# Editing a minibinder against a hemerythrin-like protein

The target is a hemerythrin-like domain-containing protein from Rhodospirillales.

Target sequence: MATWQEHMRVGIDVVDDDHQELFALVRQFEEASKTASGQVDPAEIGHILERLQAYVHDHFEREETAQQEAGYEGYAENKRQHDELRATLEKFLVKHRAGDWGDLKVATENMRSFLAIWLQEHIMKTDRKMRGRILPWVRKRA

Starting binder: NSATEDDGPDDRKEYRRFLAELIKMFKKFAPQLIKMIKNPGASKSDVDLSKTLLAIMSKQFIHLAQ

Computed backbone of the complex, before any changes:
């Protein structure tokens, strides 16, 4: 289960808020993937993925803007990873919109696992590389 | 000033533990993607998506090892 935890906090309020919302969206996707009937509702999955894609876009733009303003040396690699997730979400959404459901349940399960791993890795990598490098580390813990 | 009860001060220890769990999850997940890629009954779009996911995860796994 993908859950935001306090040790993931980076100390930049807007980024921390974004991360918490991203985990909430991934959790909604997980819940929609595990219906009581065992069937996956393609319309519901599509709507959640569209919300996730839109929020990911906004979050990545906020991070990328902050990184550019700070002259962060990791900007290009971070943007490359961001662009990979953007493209991956779009590929899945195109498949959903076309009604290409042949193995939808399996594809959805694989995408769920991917998102859970990707998001957790990205947050923890971002924490390690951005803390003290992009914005002044402000003591939020007192 | 010791509000958050020490959750924050152990970030590096928890980070290493978290990385180890992510590596374990990837090692469990990768065979599932390979199974889809090799499934003769799978559609081209399902195979292409699984290849994309595997490529991204493999790259992230290498990055985690740094």
């Amino acid at each position: 289960m993908a859950t935001w935890q306090e040790h993931m906090r980076v100390g930049i309020d807007v980024v921390d808020d974004d991360h918490q919302e991203l985990f909430a969206l991934v959790r909604q996707f997980e819940e929609a993937s595990k219906t009581a009937s065992g069937q996956v509702d393609p319309a519901e999955i599509g709507h959640i993925l569209e919300r996730l894609q839109a929020y990911v876009h906004d979050h990545f733009e906020r991070e990328e803007t902050a990184q550019q303003e700070a002259g962060y040396e990791g900007y290009a690699e971070n943007k490359r990873q961001h662009d990979e997730l953007r493209a991956t979400l779009e590929k899945f959404l195109v498949k959903h919109r076309a009604g290409d459901w042949g193995d939808l349940k399996v594809a959805t399960e694989n995408m769920r696992s991917f998102l859970a791993i990707w998001l957790q890795e990205h947050i923890m990598k971002t924490d390690r590389k951005m803390r003290g490098r992009i914005l002044p580390w402000v003591r939020k813990r007192a | 000033n010791s509000a958050t009860e020490d959750d924050g001060p152990d970030d590096r220890k928890e980070y290493r533990r978290f990385l180890a769990e992510l590596i374990k999850m990837f090692k469990k997940f990768a065979p599932q993607l390979i199974k889809m890629i090799k499934n003769p009954g799978a559609s081209k779009s399902d195979v292409d998506l699984s290849k994309t996911l595997l490529a991204i995860m493999s790259k992230q796994f290498i990055h985690l090892a740094q």

Every structure here, and the effect of every edit, comes from computational prediction rather than measurement.

## Asp7His/Asp46Phe/His63Glu

Problem: Which way does predicted affinity move with Asp7His/Asp46Phe/His63Glu in the binder?

Solution: Sharply downward, and the mutant cannot be placed reliably on the target. Binder Asp7 has no steady partner, but Asp46 forms a salt bridge with target Lys95, and His63 rests against target Lys125. Losing either contact could matter, though the edits cannot be separated. The starting binder remains the parent, the best design so far.

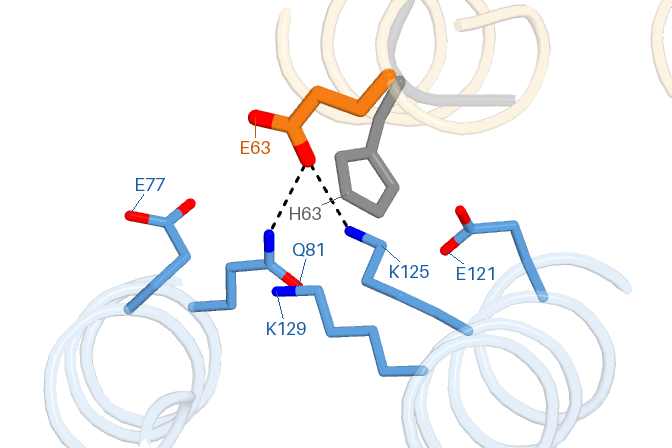
His63Glu, with the old side chain in gray, the new one in orange, and target residues including Glu77, Glu121 and Lys125 in blue. The close-ups each come from a single predicted structure, whose polar contacts are dashed; the discussion ignores those that don't recur across predictions.

## Leu53Val

Problem: Is Leu53Val bad news for binding?

Solution: Yes, predicted binding suffers. Both side chains, on the binder's second helix, touch target Phe114. Valine is shorter and less suited to helices, so it may fill this space less well. Leucine stays.

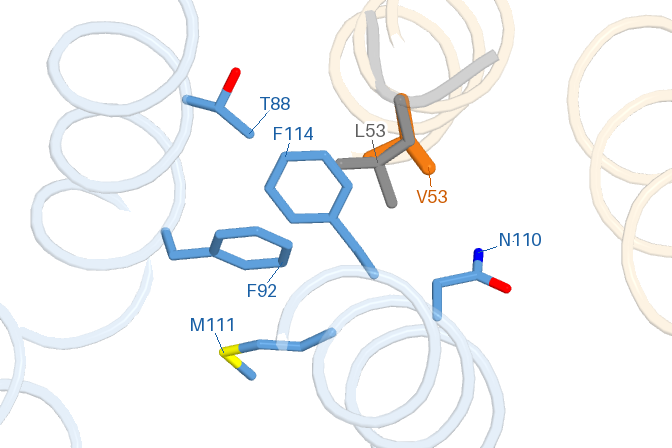
Leu53Val among target Phe92, Met111 and Phe114.

## Phe29Ser

Problem: Does Phe29Ser compromise recognition of the target?

Solution: No, predicted recognition improves greatly. On the binder's first helix, Phe29 lies against target Asn110, Ser113, Phe114 and Ile117. Serine instead hydrogen-bonds to Asn110 and Ser113, and the binder shifts position. A small hydroxyl group probably suits these polar neighbors better than a bulky ring. This mutant becomes the parent.

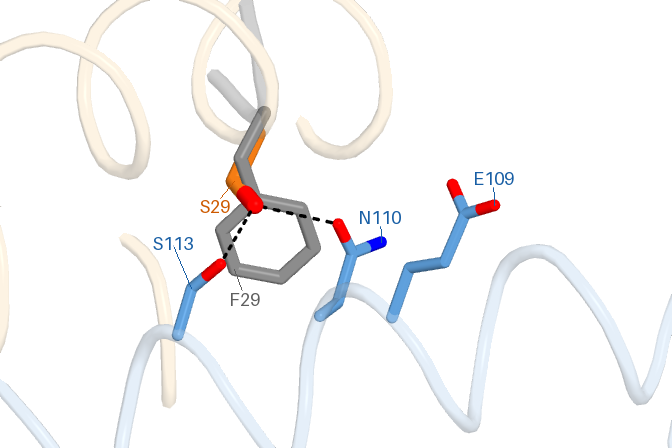
Phe29Ser beside target Asn110 and Ser113, with the old binder overlaid on the new pose.

## Phe18Met

Problem: With Phe18Met, would the binder hold the target more firmly?

Solution: No, the predicted hold is about the same. Binder Phe18 reaches from the first helix to target Ala2, Gln5, Met8, Phe23 and Gln120. Methionine keeps Gln120 and picks up target Met124, suggesting that the ring's other contacts are replaceable. The parent is kept.

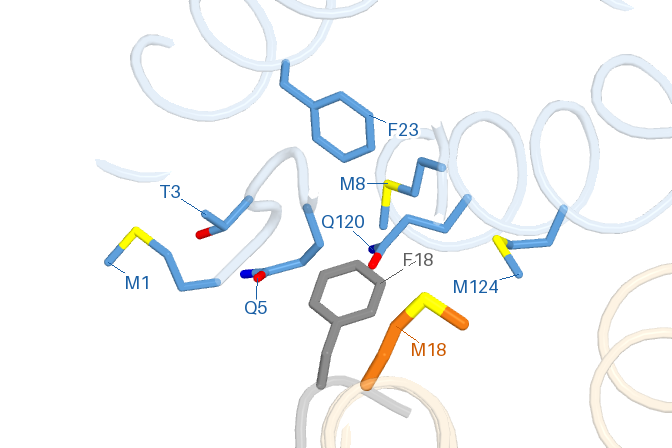
Phe18Met near target Met8, Gln120 and Met124.

## His63Arg

Problem: If you tried His63Arg, what would you anticipate for binding?

Solution: A predicted decline. Near the binder's C-terminus, histidine leans on target Lys125. Arginine forms salt bridges with target Glu77 and Glu121 and a hydrogen bond to Thr126, while binder Tyr15 and Phe18 lose contacts. The attractive local pairing may come at the first helix's expense, and the edit is dropped.

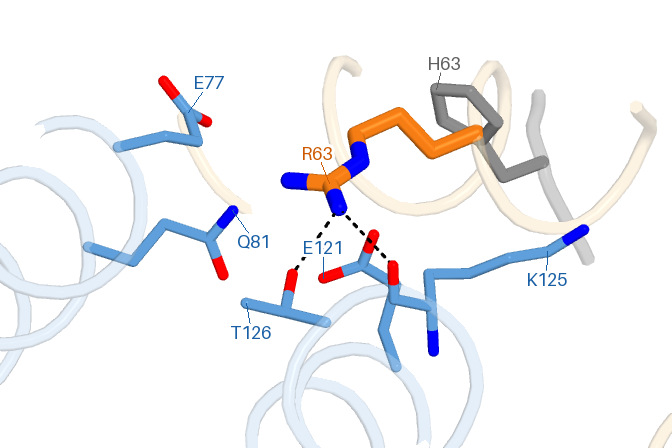
His63Arg with target Glu77, Glu121, Lys125 and Thr126.

## Asp11Glu

Problem: How does Asp11Glu alter the interaction with the target?

Solution: The modelled interaction is essentially unaltered. Binder Asp11, early in the first helix, only grazes target Glu6 and His7, and the longer glutamate finds no lasting partner. Little seems to be at stake, and the parent stands.

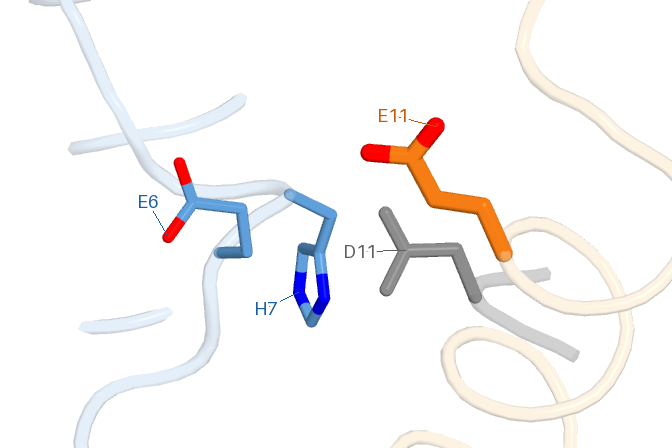
Asp11Glu near target Glu6 and His7.

## Ser43Asn

Problem: In which direction does Ser43Asn move affinity?

Solution: Predicted affinity stays put. Ser43, in the loop between the binder's helices, brushes target Lys95 and Asp100. Asparagine hydrogen-bonds to that lysine and the aspartate's backbone, but these bonds may merely replace ones with water. Serine is retained.

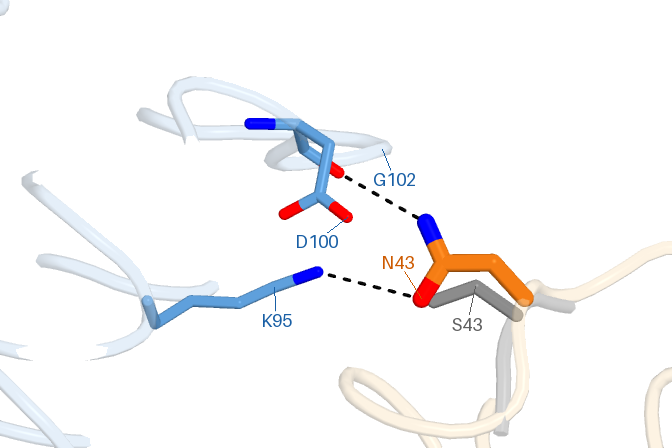
Ser43Asn beside target Lys95, Asp100 and Gly102.

## Phe18Thr

Problem: Does Phe18Thr spell trouble for binding?

Solution: No, the prediction is neutral. Of the ring's target partners, threonine keeps only Gln120, while binder Asp7 gains a salt bridge to target Arg128. As with methionine, an aromatic side chain looks optional here, perhaps because other contacts compensate. The parent is unchanged.

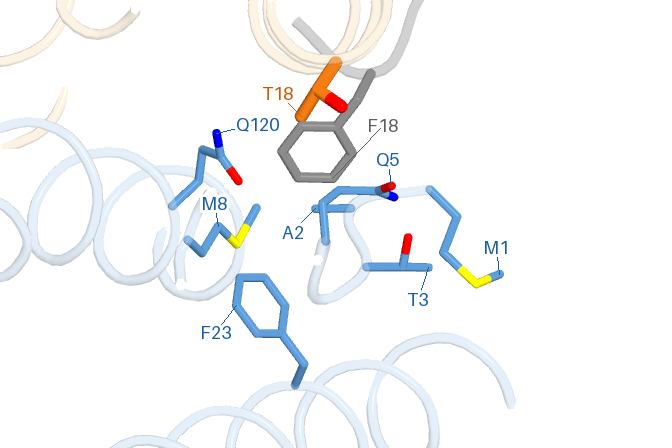
Phe18Thr near target Gln5, Met8, Phe23 and Gln120.

## Leu49Ala

Problem: Does Leu49Ala impair recognition of the target?

Solution: Yes, predicted recognition is severely impaired, and no dependable bound arrangement emerges. Leu49, on the binder's second helix, nestles against target Phe92 and Trp101. Alanine is probably too short to cover this aromatic patch. Leucine stays, and looks like an anchor.

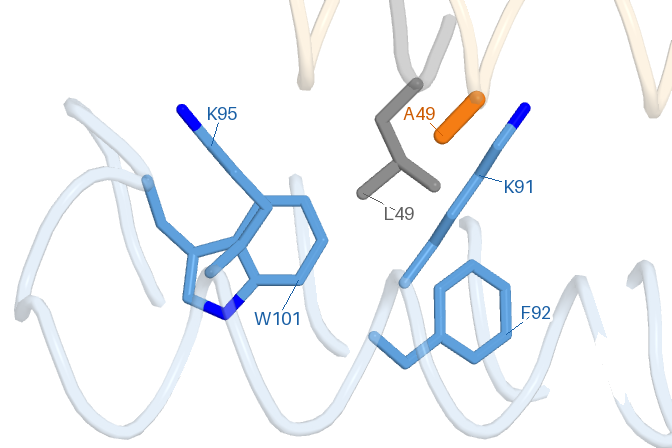
Leu49Ala with target Lys91, Phe92, Lys95 and Trp101.

## Asp7Leu/Asp11Glu/Phe61Leu

Problem: Would a binder carrying Asp7Leu/Asp11Glu/Phe61Leu grip the target more firmly?

Solution: Yes, the predicted grip is firmer. Binder Asp7 and Phe61 have no steady partners, whereas Leu7, in the N-terminal loop, meets target His7, and Leu61, on the second helix, meets target Ile117. Binder Glu11 also settles against His7, despite the like charge of target Glu6 nearby.

Asp11Glu alone is neutral, so the new hydrophobic contacts are a plausible explanation, although neither leucine is tested separately. This mutant becomes the parent, carrying all three edits along with Ser29.

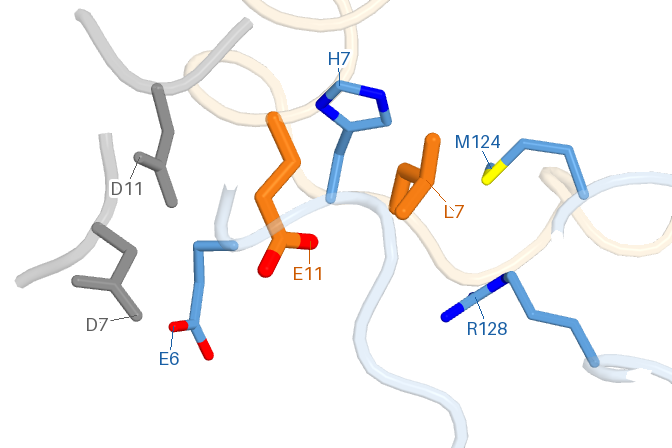
Asp7Leu and Asp11Glu near target Glu6, His7, Met124 and Arg128.

## Phe18Met/Met57Tyr/Leu61Ala

Problem: What would you expect from Phe18Met/Met57Tyr/Leu61Ala?

Solution: A steep decline in predicted binding. Binder Met57 and Leu61 both cover target Ile117, and neither replacement does, although tyrosine hydrogen-bonds to the target backbone at Asn110 and Phe114. Binder Met18 touches target Gln120 and Met124, as in its earlier neutral mutant. Suspicion therefore falls on the lost packing around Ile117, and the parent is kept.

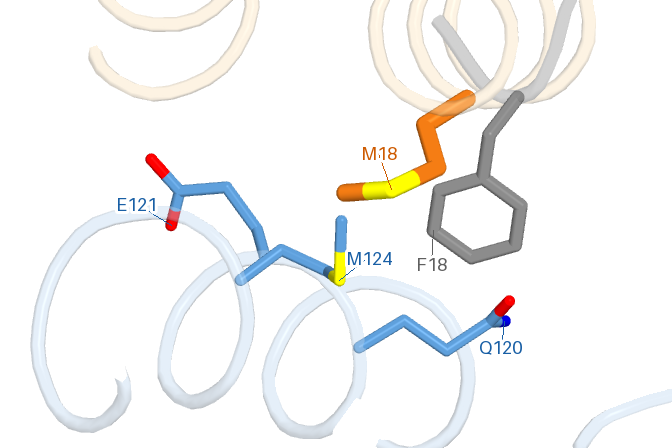
Phe18Met near target Gln120 and Met124, with the old binder overlaid on the new pose.

## Glu21Val/Leu53Phe/Leu61Ile

Problem: What does Glu21Val/Leu53Phe/Leu61Ile do to the interaction?

Solution: It leaves the computed interaction much as it is. Binder position 21 still skims target Met1, and Ile61 preserves the contact with target Ile117. Binder Phe53 keeps target Phe92 and Phe114 and adds Thr88, Asn110 and Met111. The site apparently has room for a ring, but the combination earns nothing and is set aside.

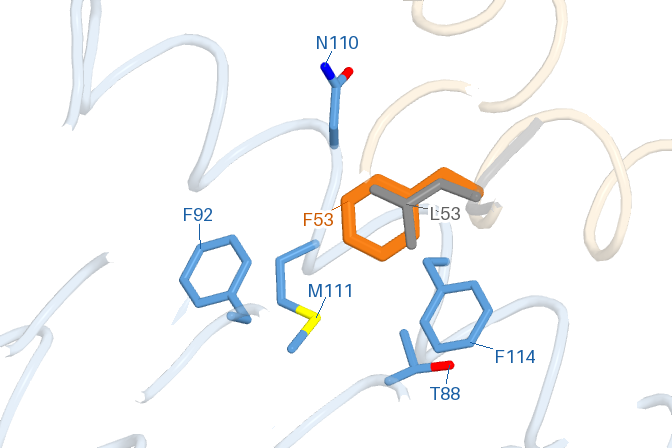
Leu53Phe among target Thr88, Phe92, Met111 and Phe114.

## Asp6Pro/Phe18Arg/Phe26Ile

Problem: Where does affinity go with Asp6Pro/Phe18Arg/Phe26Ile?

Solution: Far downward, in the prediction. Proline removes the salt bridges from binder Asp6 to target Arg128 and Arg131. Binder Arg18 keeps target Gln120 but loses Gln5, His7 and Met8, while binder Ile26 makes fuller contact with target Ile117. An untethered loop, a charge in a partly hydrophobic site, or both could be responsible. The parent stands.

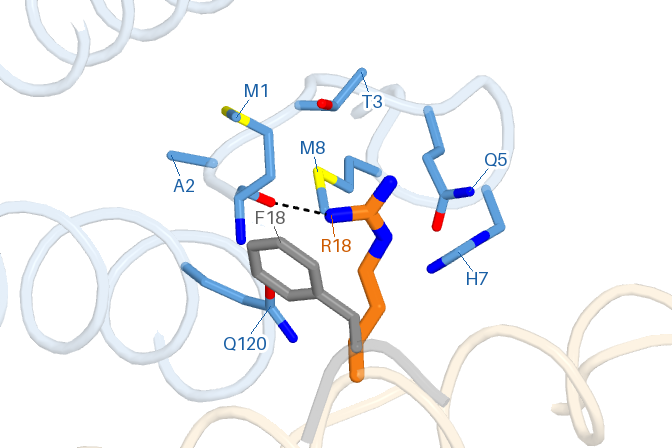
Phe18Arg near target Gln5, His7, Met8 and Gln120.

## Gln32Arg

Problem: Is Gln32Arg bad news for the binder's hold?

Solution: No, it is predicted to be neutral news. Both side chains reach from the first helix to target Val106, and arginine adds a salt bridge to target Glu109. The cost of drawing those charges out of water may cancel the benefit. Glutamine stays.

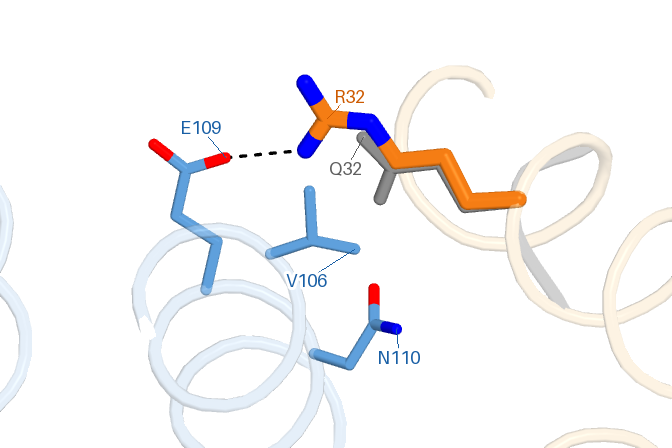
Gln32Arg beside target Val106, Glu109 and Asn110.

## Ala3Glu/Glu11His/Gln32Leu

Problem: Is recognition compromised by Ala3Glu/Glu11His/Gln32Leu?

Solution: Yes, modelled recognition weakens. Binder Ala3 lies against target Arg128 and hydrogen-bonds to it through the backbone, whereas glutamate pairs with target Lys129. Binder Asp6 also loses its bridge to target Arg131. The other two edits preserve contact with target His7 and Val106, so the rearranged loop may be the cause. None is carried forward.

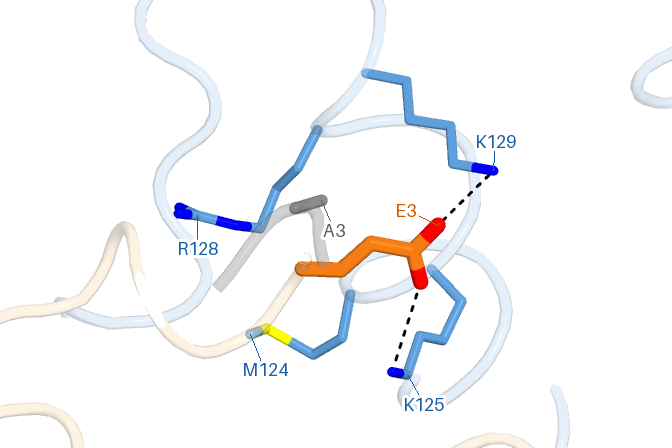
Ala3Glu near target Lys125, Arg128 and Lys129.

## Ser2Trp/Leu7Lys/Glu14Tyr

Problem: Would Ser2Trp/Leu7Lys/Glu14Tyr give the binder a firmer hold?

Solution: No, the expected hold is looser. Binder Trp2 reaches target Met124, where serine only grazes Lys125, but binder Lys7 and Tyr14 find no stable partners. Gone are leucine's contact with target His7 and glutamate's hydrogen bonds to that histidine and the adjoining backbone. These losses probably outweigh the gain, and the parent is kept.

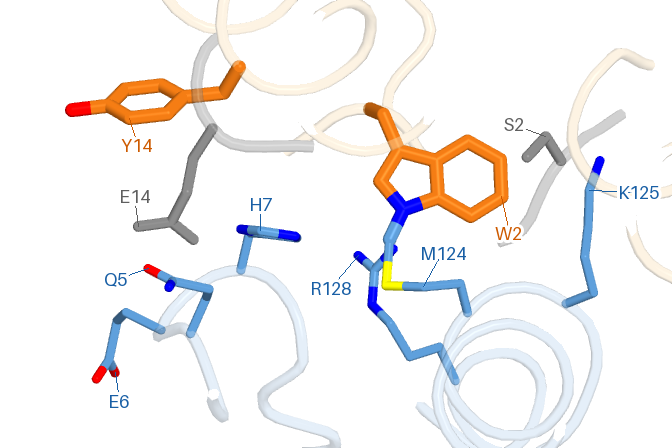
Ser2Trp and Glu14Tyr with target Glu6, His7, Met124 and Lys125.

## Leu53Trp/Gln60Trp/His63Trp

Problem: What outcome would you anticipate for Leu53Trp/Gln60Trp/His63Trp?

Solution: A large predicted decline, with the binder's placement left uncertain. In the parent, Leu53 meets target Phe92 and Phe114, Gln60 meets target Trp118 and Glu121, and His63 hydrogen-bonds to target Glu121 and Lys125. Three tryptophans may overcrowd this face of the second helix, though no single one can be blamed. The parent stays.

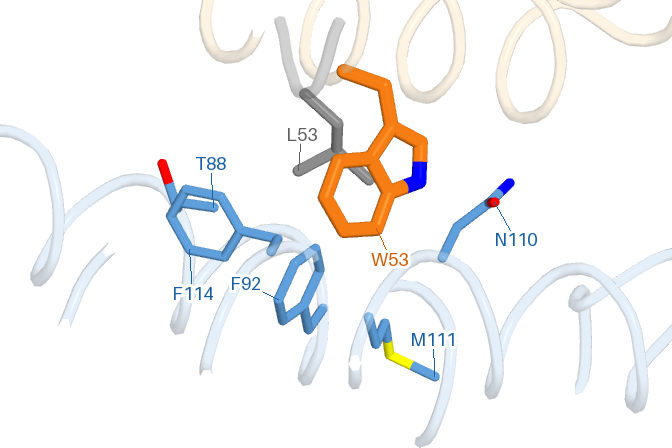
Leu53Trp among target Thr88, Phe92 and Phe114.

## Ala3Val

Problem: How does Ala3Val change the interaction between binder and target?

Solution: Its predicted strength is about the same. Valine trades alanine's contacts with target Arg128 for packing against target Met124 and Lys125, apparently an even exchange for the loop. Alanine is retained.

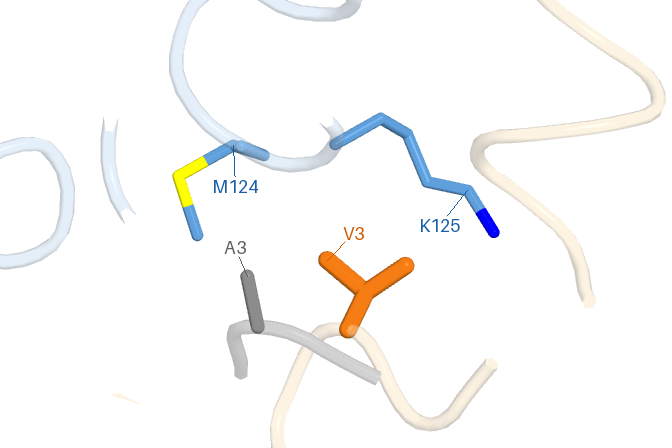
Ala3Val beside target Met124 and Lys125, with the old binder overlaid on the new pose.

## What this target wants from a binder

The best design in the series carries Asp7Leu/Asp11Glu/Phe29Ser/Phe61Leu. Its interface is confidently modelled, and its predicted binding is far better than the starting binder's.

Final sequence: NSATEDLGPDERKEYRRFLAELIKMFKKSAPQLIKMIKNPGASKSDVDLSKTLLAIMSKQLIHLAQ

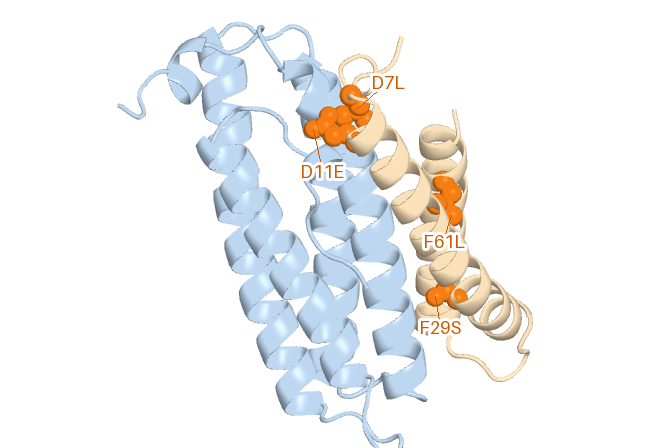
The whole final complex, with the target in pale blue, the binder in pale orange and the side chains that differ from the start as orange spheres.

The predictions favor a small polar residue at binder position 29, where serine bonds to target Asn110 and Ser113. Along the second helix they favor substantial hydrophobic side chains: Leu49 and Leu53 against target Phe92 and Phe114, and probably Met57 and Leu61 over target Ile117.

Combined edits also suggest keeping binder Leu7 and Glu14 against target His7, and an acidic residue at binder position 6 facing target Arg128 and Arg131. Binder position 18 is more forgiving, accepting methionine or threonine.

The predictions argue against shrinking binder Leu49 or Leu53, loading the second helix with tryptophans, or swapping His63 for arginine. An extra salt bridge or hydrogen bond is not enough by itself: those added at binder positions 32, 43 and 63 bring no predicted gain.